The surface we are looking at is mostly loop, with one face of a helix and a short piece of strand alongside, and it mixes greasy side chains with charged ones. It belongs to a DUF2218 domain-containing protein from Myxococcus.

Here is the target: MGVRTKGRRRLHREGRLFIWWVDAADGPEKVLHVIADDKRFHVQYPLEQPAEEGFLAVVGREFPGLPDAGSCWIRVRVPTWDSTAVGPGFVRRLIDWALTPDKPLLRVDWRGKPEEGGDAPSH

And here is our starting nanobody: EVQLVESGGGLVQPGRSLTLSCAASGFTISNNIMGWYRQAPGKQRELVAAILGGDTHYADSVKGRFTISRDNAKNSIYLQMNSLRPEDTALYYCAALETSPEVELYWGQGTQVTVSS

Backbone model:
Amino acid sequence: MGVRTKGRRRLHREGRLFIWWVDAADGPEKVLHVIADDKRFHVQYPLEQPAEEGFLAVVGREFPGLPDAGSCWIRVRVPTWDSTAVGPGFVRRLIDWALTPDKPLLRVDWRGKPEEGGDAPSH
Amino acid sequence: EVQLVESGGGLVQPGRSLTLSCAASGFTISNNIMGWYRQAPGKQRELVAAILGGDTHYADSVKGRFTISRDNAKNSIYLQMNSLRPEDTALYYCAALETSPEVELYWGQGTQVTVSS
């Protein structure tokens, strides 16, 4: 029997159990948390992000395409979602995207700007 | 039906340039991360460049020589490849990760780039 926490919800996906919830623990903006029951997958998604600057914080060790996941917080740019209304549908799509192998990844810094800056010369 | 169609490959001499194009149909590229990958014979496929909105990323081996760009009106991305080297010889693929209604990764069939004298 899993421990029930206030505001935390369960989502089953392809034989795995994920726990997700929304809080404002570290600031004024709400953050969606998603963690697998084995704790290897763990991401945080700030809600109310600008469409062209959205990112996902990768906290856990399981994130295909990021071999250094889990050693520090890594932020990756996310697609512009057609809906960010928080619910099982959005959380499922976020999990599916995050776990897709071989996906293109763009690493960003804490401001949401490309972490590998200066890589292409300006005109 | 989602399709990605690459073009612009060919045989060129070292030091020359090529522009690859990838035309997408069945979805809108503006909301998706798009990328160019390449695979040389006997090697693993590797990411060359990625783009979302105005943000770009390049593999170290191509930085300063290759430029990824997008044209939302033509639903296409491009790879400008300058100062080509024999080591750039590979089959180049366009890739897109669509997130709605379901998450799905799409690949083109590839366009061959061969750099030799």
């Amino acid at each position: 029997m899993g421990v029930r926490t206030k505001g935390r919800r369960r989502l089953h996906r392809e034989g795995r159990l994920f726990i997700w919830w929304v809080d404002a623990a570290d600031g004024p903006e709400k953050v969606l948390h998603v963690i697998a029951d084995d704790k290897r997958f763990h991401v945080q998604y700030p809600l109310e992000q600008p469409a062209e600057e959205g990112f996902l914080a990768v906290v856990g060790r399981e994130f295909p395409g990021l071999p250094d996941a889990g050693s520090c917080w890594i932020r990756v740019r996310v697609p512009t979602w057609d809906s960010t209304a928080v619910g099982p549908g959005f959380v499922r799509r976020l999990i599916d995207w995050a776990l897709t192998p071989d996906k293109p990844l763009l690493r960003v810094d804490w401001r949401g700007k490309p972490e590998e800056g200066g890589d292409a010369p300006s005109h | 039906e989602v399709q990605l169609v690459e073009s612009g490959g060919g045989l060129v001499q070292p030091g020359r340039s090529l522009t690859l194009s990838c035309a997408a149909s069945g979805f809108t590229i503006s909301n998706n991360i798009m990328g160019w990958y390449r695979q040389a014979p006997g090697k693993q496929r590797e990411l060359v460049a990625a783009i979302l909105g105005g943000d770009t990323h390049y593999a170290d081996s191509v930085k300063g020589r290759f430029t990824i760009s997008r044209d939302n009106a033509k639903n296409s991305i491009y790879l400008q490849m300058n100062s080509l080297r024999p080591e750039d010889t590979a089959l180049y693929y366009c890739a897109a990760l669509e997130t709605s209604p379901e998450v799905e990764l799409y690949w083109g069939q590839g366009t061959q780039v061969t750099v030799s004298s």

Every structure and effect that follows comes from a computed prediction of the interface, with nothing measured. Residues are numbered sequentially along each chain, without an antibody scheme. Each step mutates the best design so far, which we'll call the template.

## Step 1: L97I

We begin in CDR3 with L97I. The starting nanobody has no reliable placement on the target, so we can't say what its leucine touches. On this prediction, the mutation would make binding much stronger, and it enters the template. Isoleucine rests against target W97, T100 and K103. Its branched shape may help settle the loop in this particular sequence.

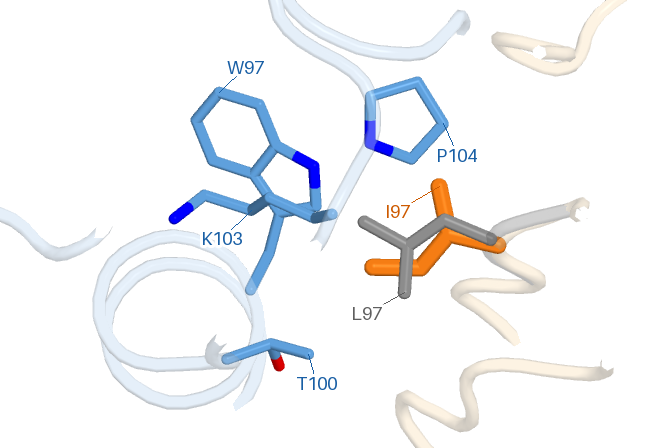
L97I, with the old side chain in gray, the new in orange, and target W97, T100, K103 and P104 in blue. These views use one predicted model apiece and draw its polar contacts as dashes; some don't hold up in repeat predictions, and the text doesn't count them.

## Step 2: S100T

S100T adds a methyl group to a CDR3 serine that hydrogen-bonds to target D82. According to the prediction, the binder becomes far worse at holding the target. It has no dependable pose, perhaps because branching so near the backbone disturbs the loop.

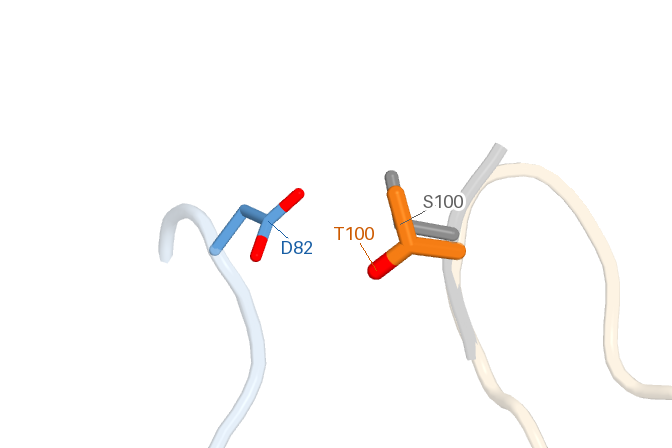
S100T beside target D82.

## Step 3: V103I

V103I lengthens a CDR3 valine lying against R93, D96 and W97 on the target's helix. The modelled effect on binding is strongly detrimental. The complex is no longer well defined, which suggests little spare room against the helix.

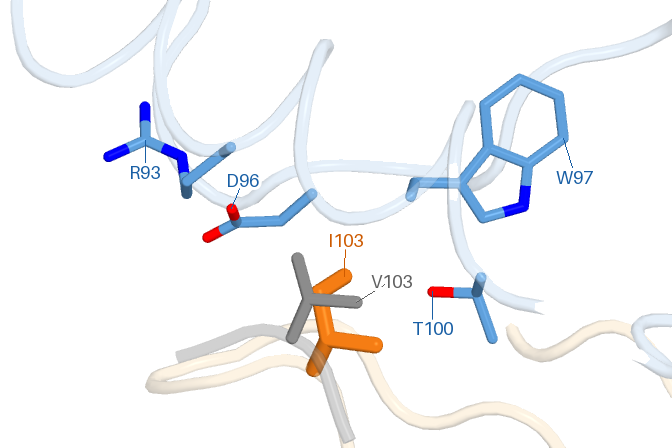
V103I with target R93, D96, W97 and T100.

## Step 4: G35A

Over in CDR1, G35A gives a side chain to a glycine that just grazes target P104. The variant's predicted engagement with the target fades. Alanine does sit more fully against P104, so added contact alone is no guarantee. Glycine may be leaving space the target needs.

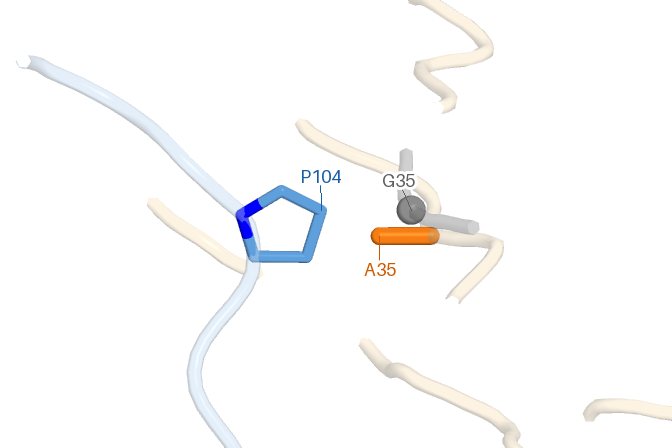
G35A next to target P104.

## Step 5: I97Y

I97Y puts an aromatic ring where the CDR3 isoleucine meets target W97, T100 and K103. After this mutation, the expected affinity is much lower. No clear pose emerges, and tyrosine is plausibly too bulky for the site.

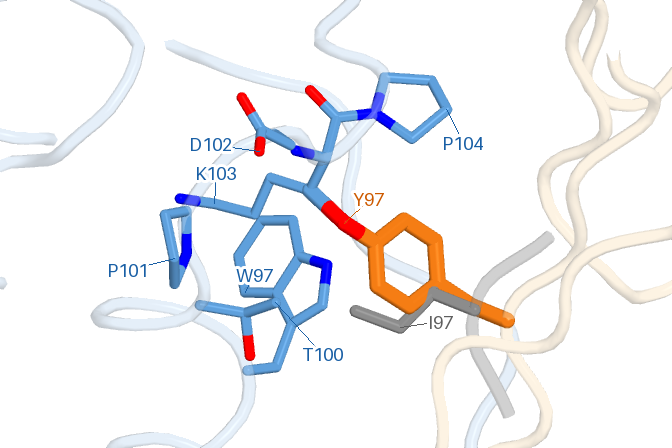
I97Y with target W97 and the loop from T100 to P104.

## Step 6: N31Y

N31Y replaces a CDR1 asparagine that leans on target T80, their backbones joined by a hydrogen bond. Here the mutation sharply lowers predicted binding. The nanobody can't be placed reliably, possibly because the ring hinders that close approach of the backbones.

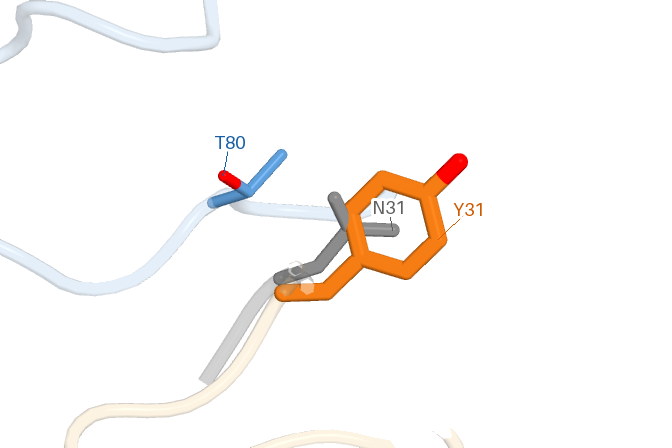
N31Y beside target T80.

## Step 7: I33L and H57F

Now a pair. I33L reshapes a CDR1 residue touching target P79 and P104, while H57F replaces a CDR2 histidine that brushes target L105 and L106. On this prediction, the pair would make binding far weaker. The pose becomes uncertain, and we can't tell which mutation is responsible.

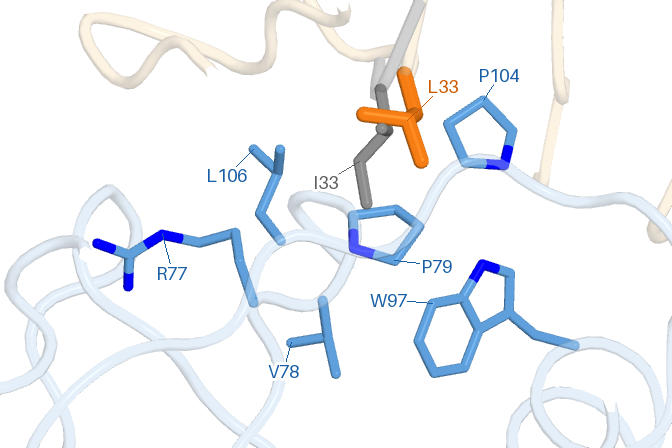
I33L among target residues including P79, P104 and L106.

## Step 8: N31R and E102D

N31R changes the asparagine at target T80 again, and E102D shortens a CDR3 glutamate that skims target R92. According to the prediction, the binder is worse at holding the target. Arginine keeps the T80 contacts and adds a salt bridge to target D82, while the aspartate finds no lasting partner. These contacts don't readily explain the decline, and either mutation could cause it.

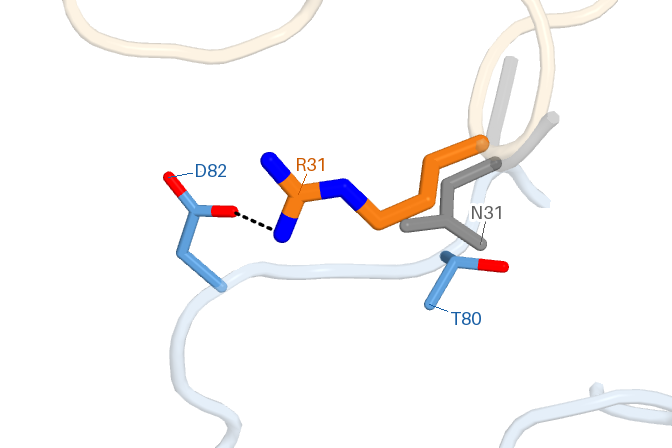
N31R with target T80 and D82.

## Step 9: G53F and E98V

G53F in CDR2 and E98V in CDR3 replace two residues with no stable target contact. Their computed effect on binding is favorable, and both join the template. Phenylalanine reaches target E52, valine stays out of contact, and binder I33 loses its packing against target P79. The ring may supply useful surface, or valine may help shape CDR3; this step can't separate the two.

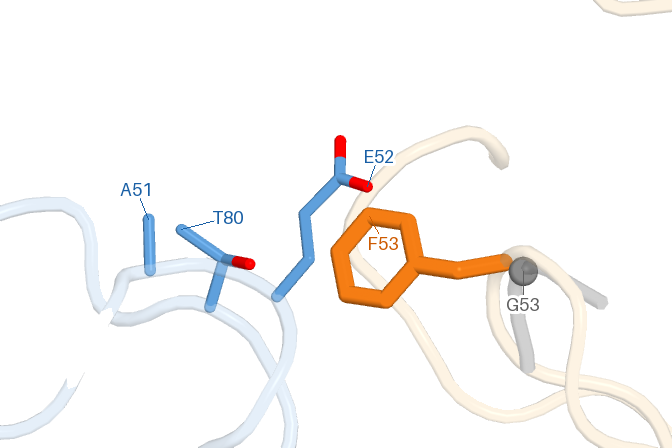
G53F near target A51, E52 and T80.

## Step 10: N31Q and D55V

N31Q lengthens the asparagine at target T80. D55V replaces a CDR2 aspartate that forms a salt bridge with target R77 and touches target P114. Predicted engagement fades sharply, leaving no trustworthy pose. Losing the charge pair is a plausible cause, though glutamine may contribute.

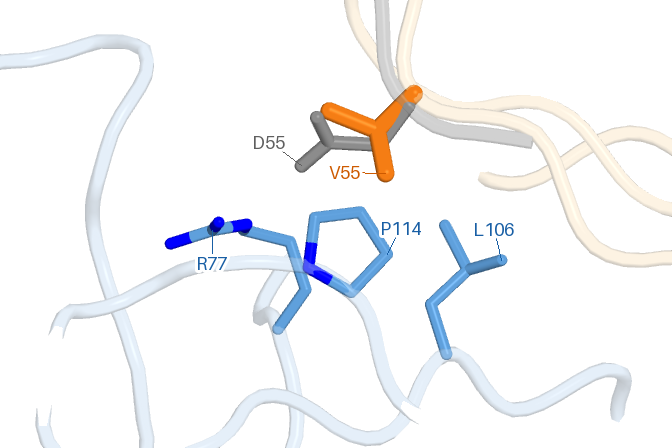
D55V, laid onto the template's pose, with target R77, L106 and P114.

## Step 11: I33G and D55E

I33G removes the side chain resting on target P104, and D55E extends the acid paired with target R77. After these mutations, the expected affinity is far lower. The binding arrangement is unresolved even with the charge retained. Lost packing, an overlong acid, or both could be behind it.

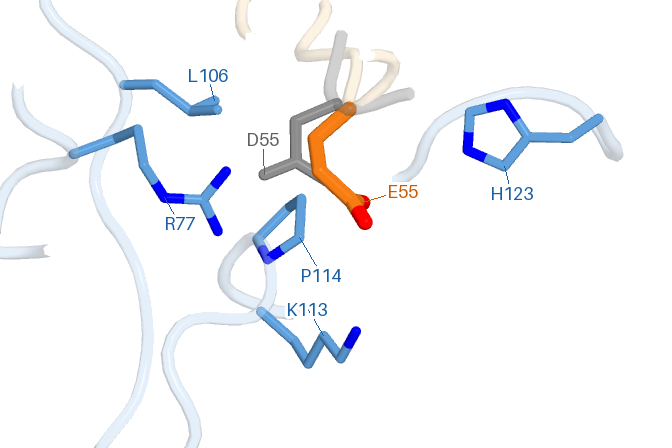
D55E among target residues including R77, L106 and P114.

## Step 12: M34W

M34W enlarges a CDR1 methionine that hardly reaches target P104. Here the mutation greatly lowers modelled binding. Tryptophan makes the same marginal contact, but binder L105 comes off target K103 and binder S100 gains packing against target D82. Position 34 usually points into a nanobody's core, so the bulk may be shifting the loops from within.

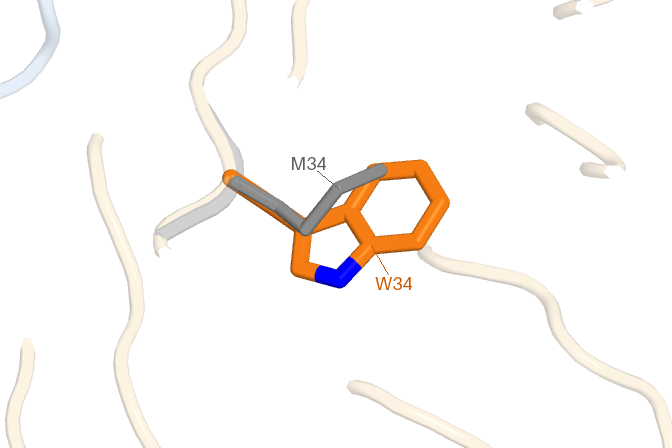
M34W, with no target residue near enough to be drawn.

## Step 13: L105F

L105F changes the binder's CDR3 leucine that lies along target T100, D102 and K103. On this prediction, it would make binding much weaker. No convincing pose remains. A flat, rigid ring probably fits this loop less well than leucine does.

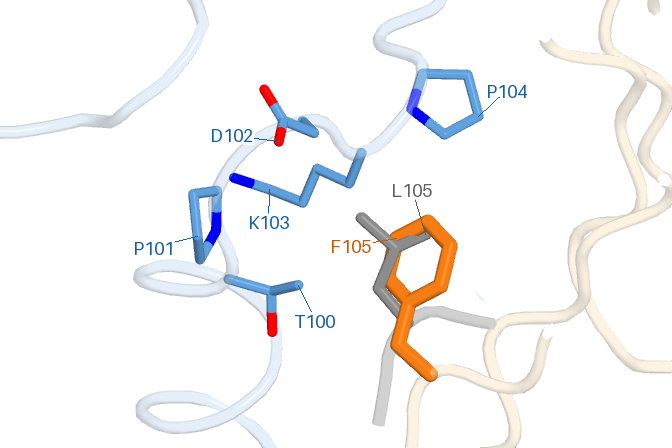
Binder L105F beside the target loop from T100 to P104.

## Step 14: G35Q

G35Q puts a long polar side chain on the glycine near target P104. According to the prediction, the binder is far worse at holding the target, and its placement is lost. With alanine also unfavorable, the simplest reading is a shortage of room.

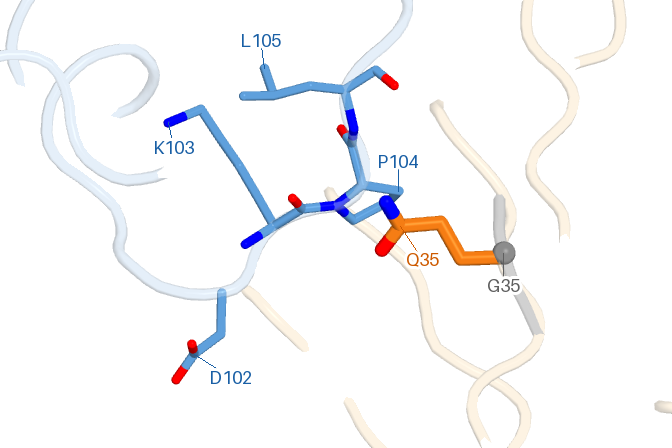
G35Q, laid onto the template's pose, with target D102, K103, P104 and L105.

## Step 15: I97L

I97L restores the starting leucine where isoleucine touches target W97, T100 and K103. The predicted effect on binding is favorable, so leucine goes into the template. It touches the same three residues. Elsewhere, binder I33 gains target L105 and L106, binder L52 gains target V78, and binder L105 loses target K103.

Why does this reverse step 1? The only other differences are G53F and E98V, so the preference evidently depends on the surrounding sequence, perhaps through how the loops are seated.

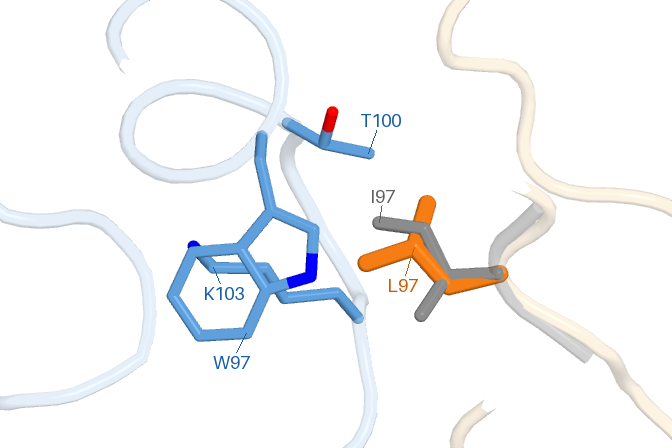
I97L against target W97, T100 and K103.

## Step 16: T99E

T99E puts an acid in place of a CDR3 threonine touching target P79 and W81. Predicted engagement intensifies, and this variant becomes the template. Glutamate lies against target R93 and forms a salt bridge with it, a likely source of the gain. Binder N31 and L52 also pick up target P79, and N31 gains a hydrogen bond to the backbone of target T80, although binder S100 loses its bond to target D82.

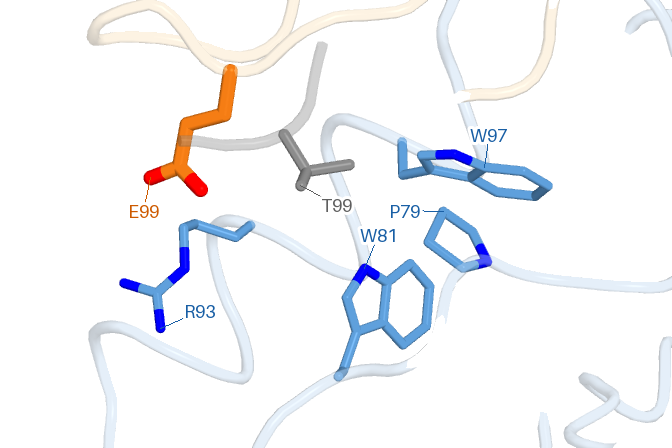
T99E with target P79, W81, R93 and W97.

## Step 17: H57Q

H57Q replaces the histidine that now lightly touches target L105, L106 and G118. After this mutation, the computed affinity is lower. Glutamine hydrogen-bonds to the backbone of target R107, but binder D55 loses contact with target L106. The new bond may not repay the disturbed packing.

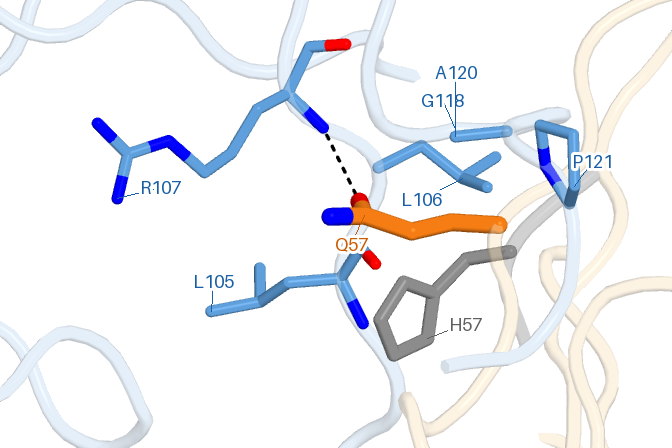
H57Q among target residues including L105, L106, R107 and G118.

## Step 18: F53L

F53L removes the ring spanning target E52, R77 and P79. Here the mutation lowers predicted binding by a wide margin. Leucine keeps only E52. Binder L52 gains target L106, but binder D55 loses packing with target R77 and L106, and binder V103 leaves target W97. The broad ring seems to support the interface well beyond its own neighbors.

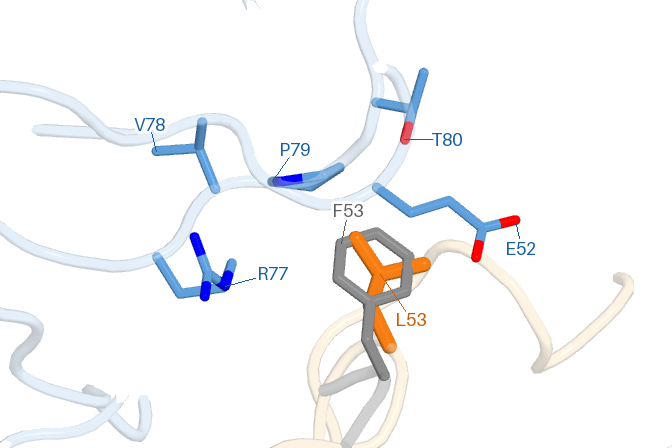
F53L with target E52 and the stretch from R77 to T80.

## Step 19: H57E and L97D

H57E and L97D introduce acids at the light contact with target L105, L106 and G118 and at the packed site on target W97, T100 and K103. On this prediction, they would make binding far weaker. There is no reliable pose. Burying a charge against tryptophan is probably costly, but neither mutation is tested alone.

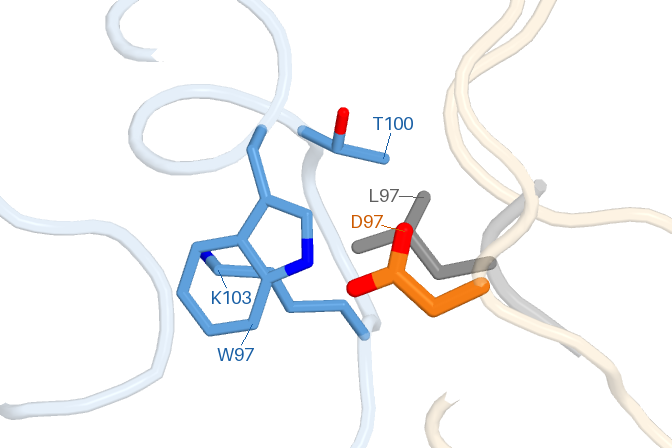
L97D, laid onto the template's pose, with target W97, T100 and K103.

## What this target asks of a binder

The best design overall is the one from step 16: EVQLVESGGGLVQPGRSLTLSCAASGFTISNNIMGWYRQAPGKQRELVAAILFGDTHYADSVKGRFTISRDNAKNSIYLQMNSLRPEDTALYYCAALVESPEVELYWGQGTQVTVSS

It differs from the start by G53F, E98V and T99E. It is predicted to bind far better, with a confidently modelled interface.

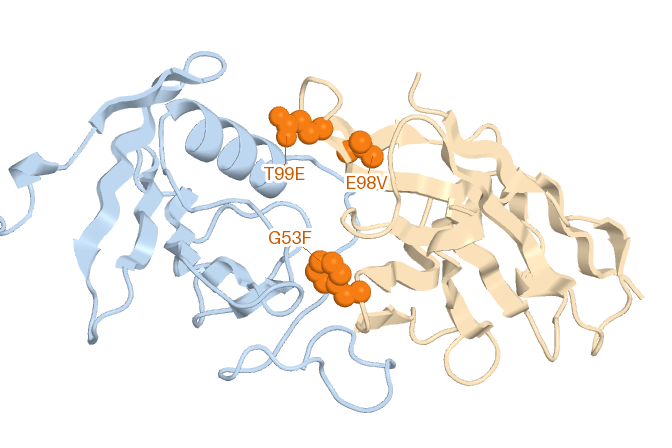
The final complex, with the target in pale blue, the binder in pale orange, and the side chains changed from the start as orange spheres.

So what do the predictions favor? First, closely fitted nonpolar side chains. Binder position 97 wants an aliphatic residue against target W97, T100 and K103, with leucine preferred in the final sequence. Binder V103 meets the helix, binder L105 meets target D102 and K103, and binder I33 covers target P104 to L106. In CDR2, L52 and an aromatic ring at 53 cover the stretch from target R77 to P79.

Second, acids facing the target's arginines: binder D55 with R77, and binder E99 with R93. Around these, binder N31, Y37 and T56 hydrogen-bond to the target backbone at T80, D102 and G118, respectively, and framework L47 rests on target P104.

The predictions also favor keeping the binder's N31, G35, H57 and S100. They argue against extra bulk at binder positions 34 and 103, and against aromatic rings at 31, 97 and 105. On this surface, a single added methyl group can be costly, and a choice between similar side chains is worth revisiting once other positions have changed.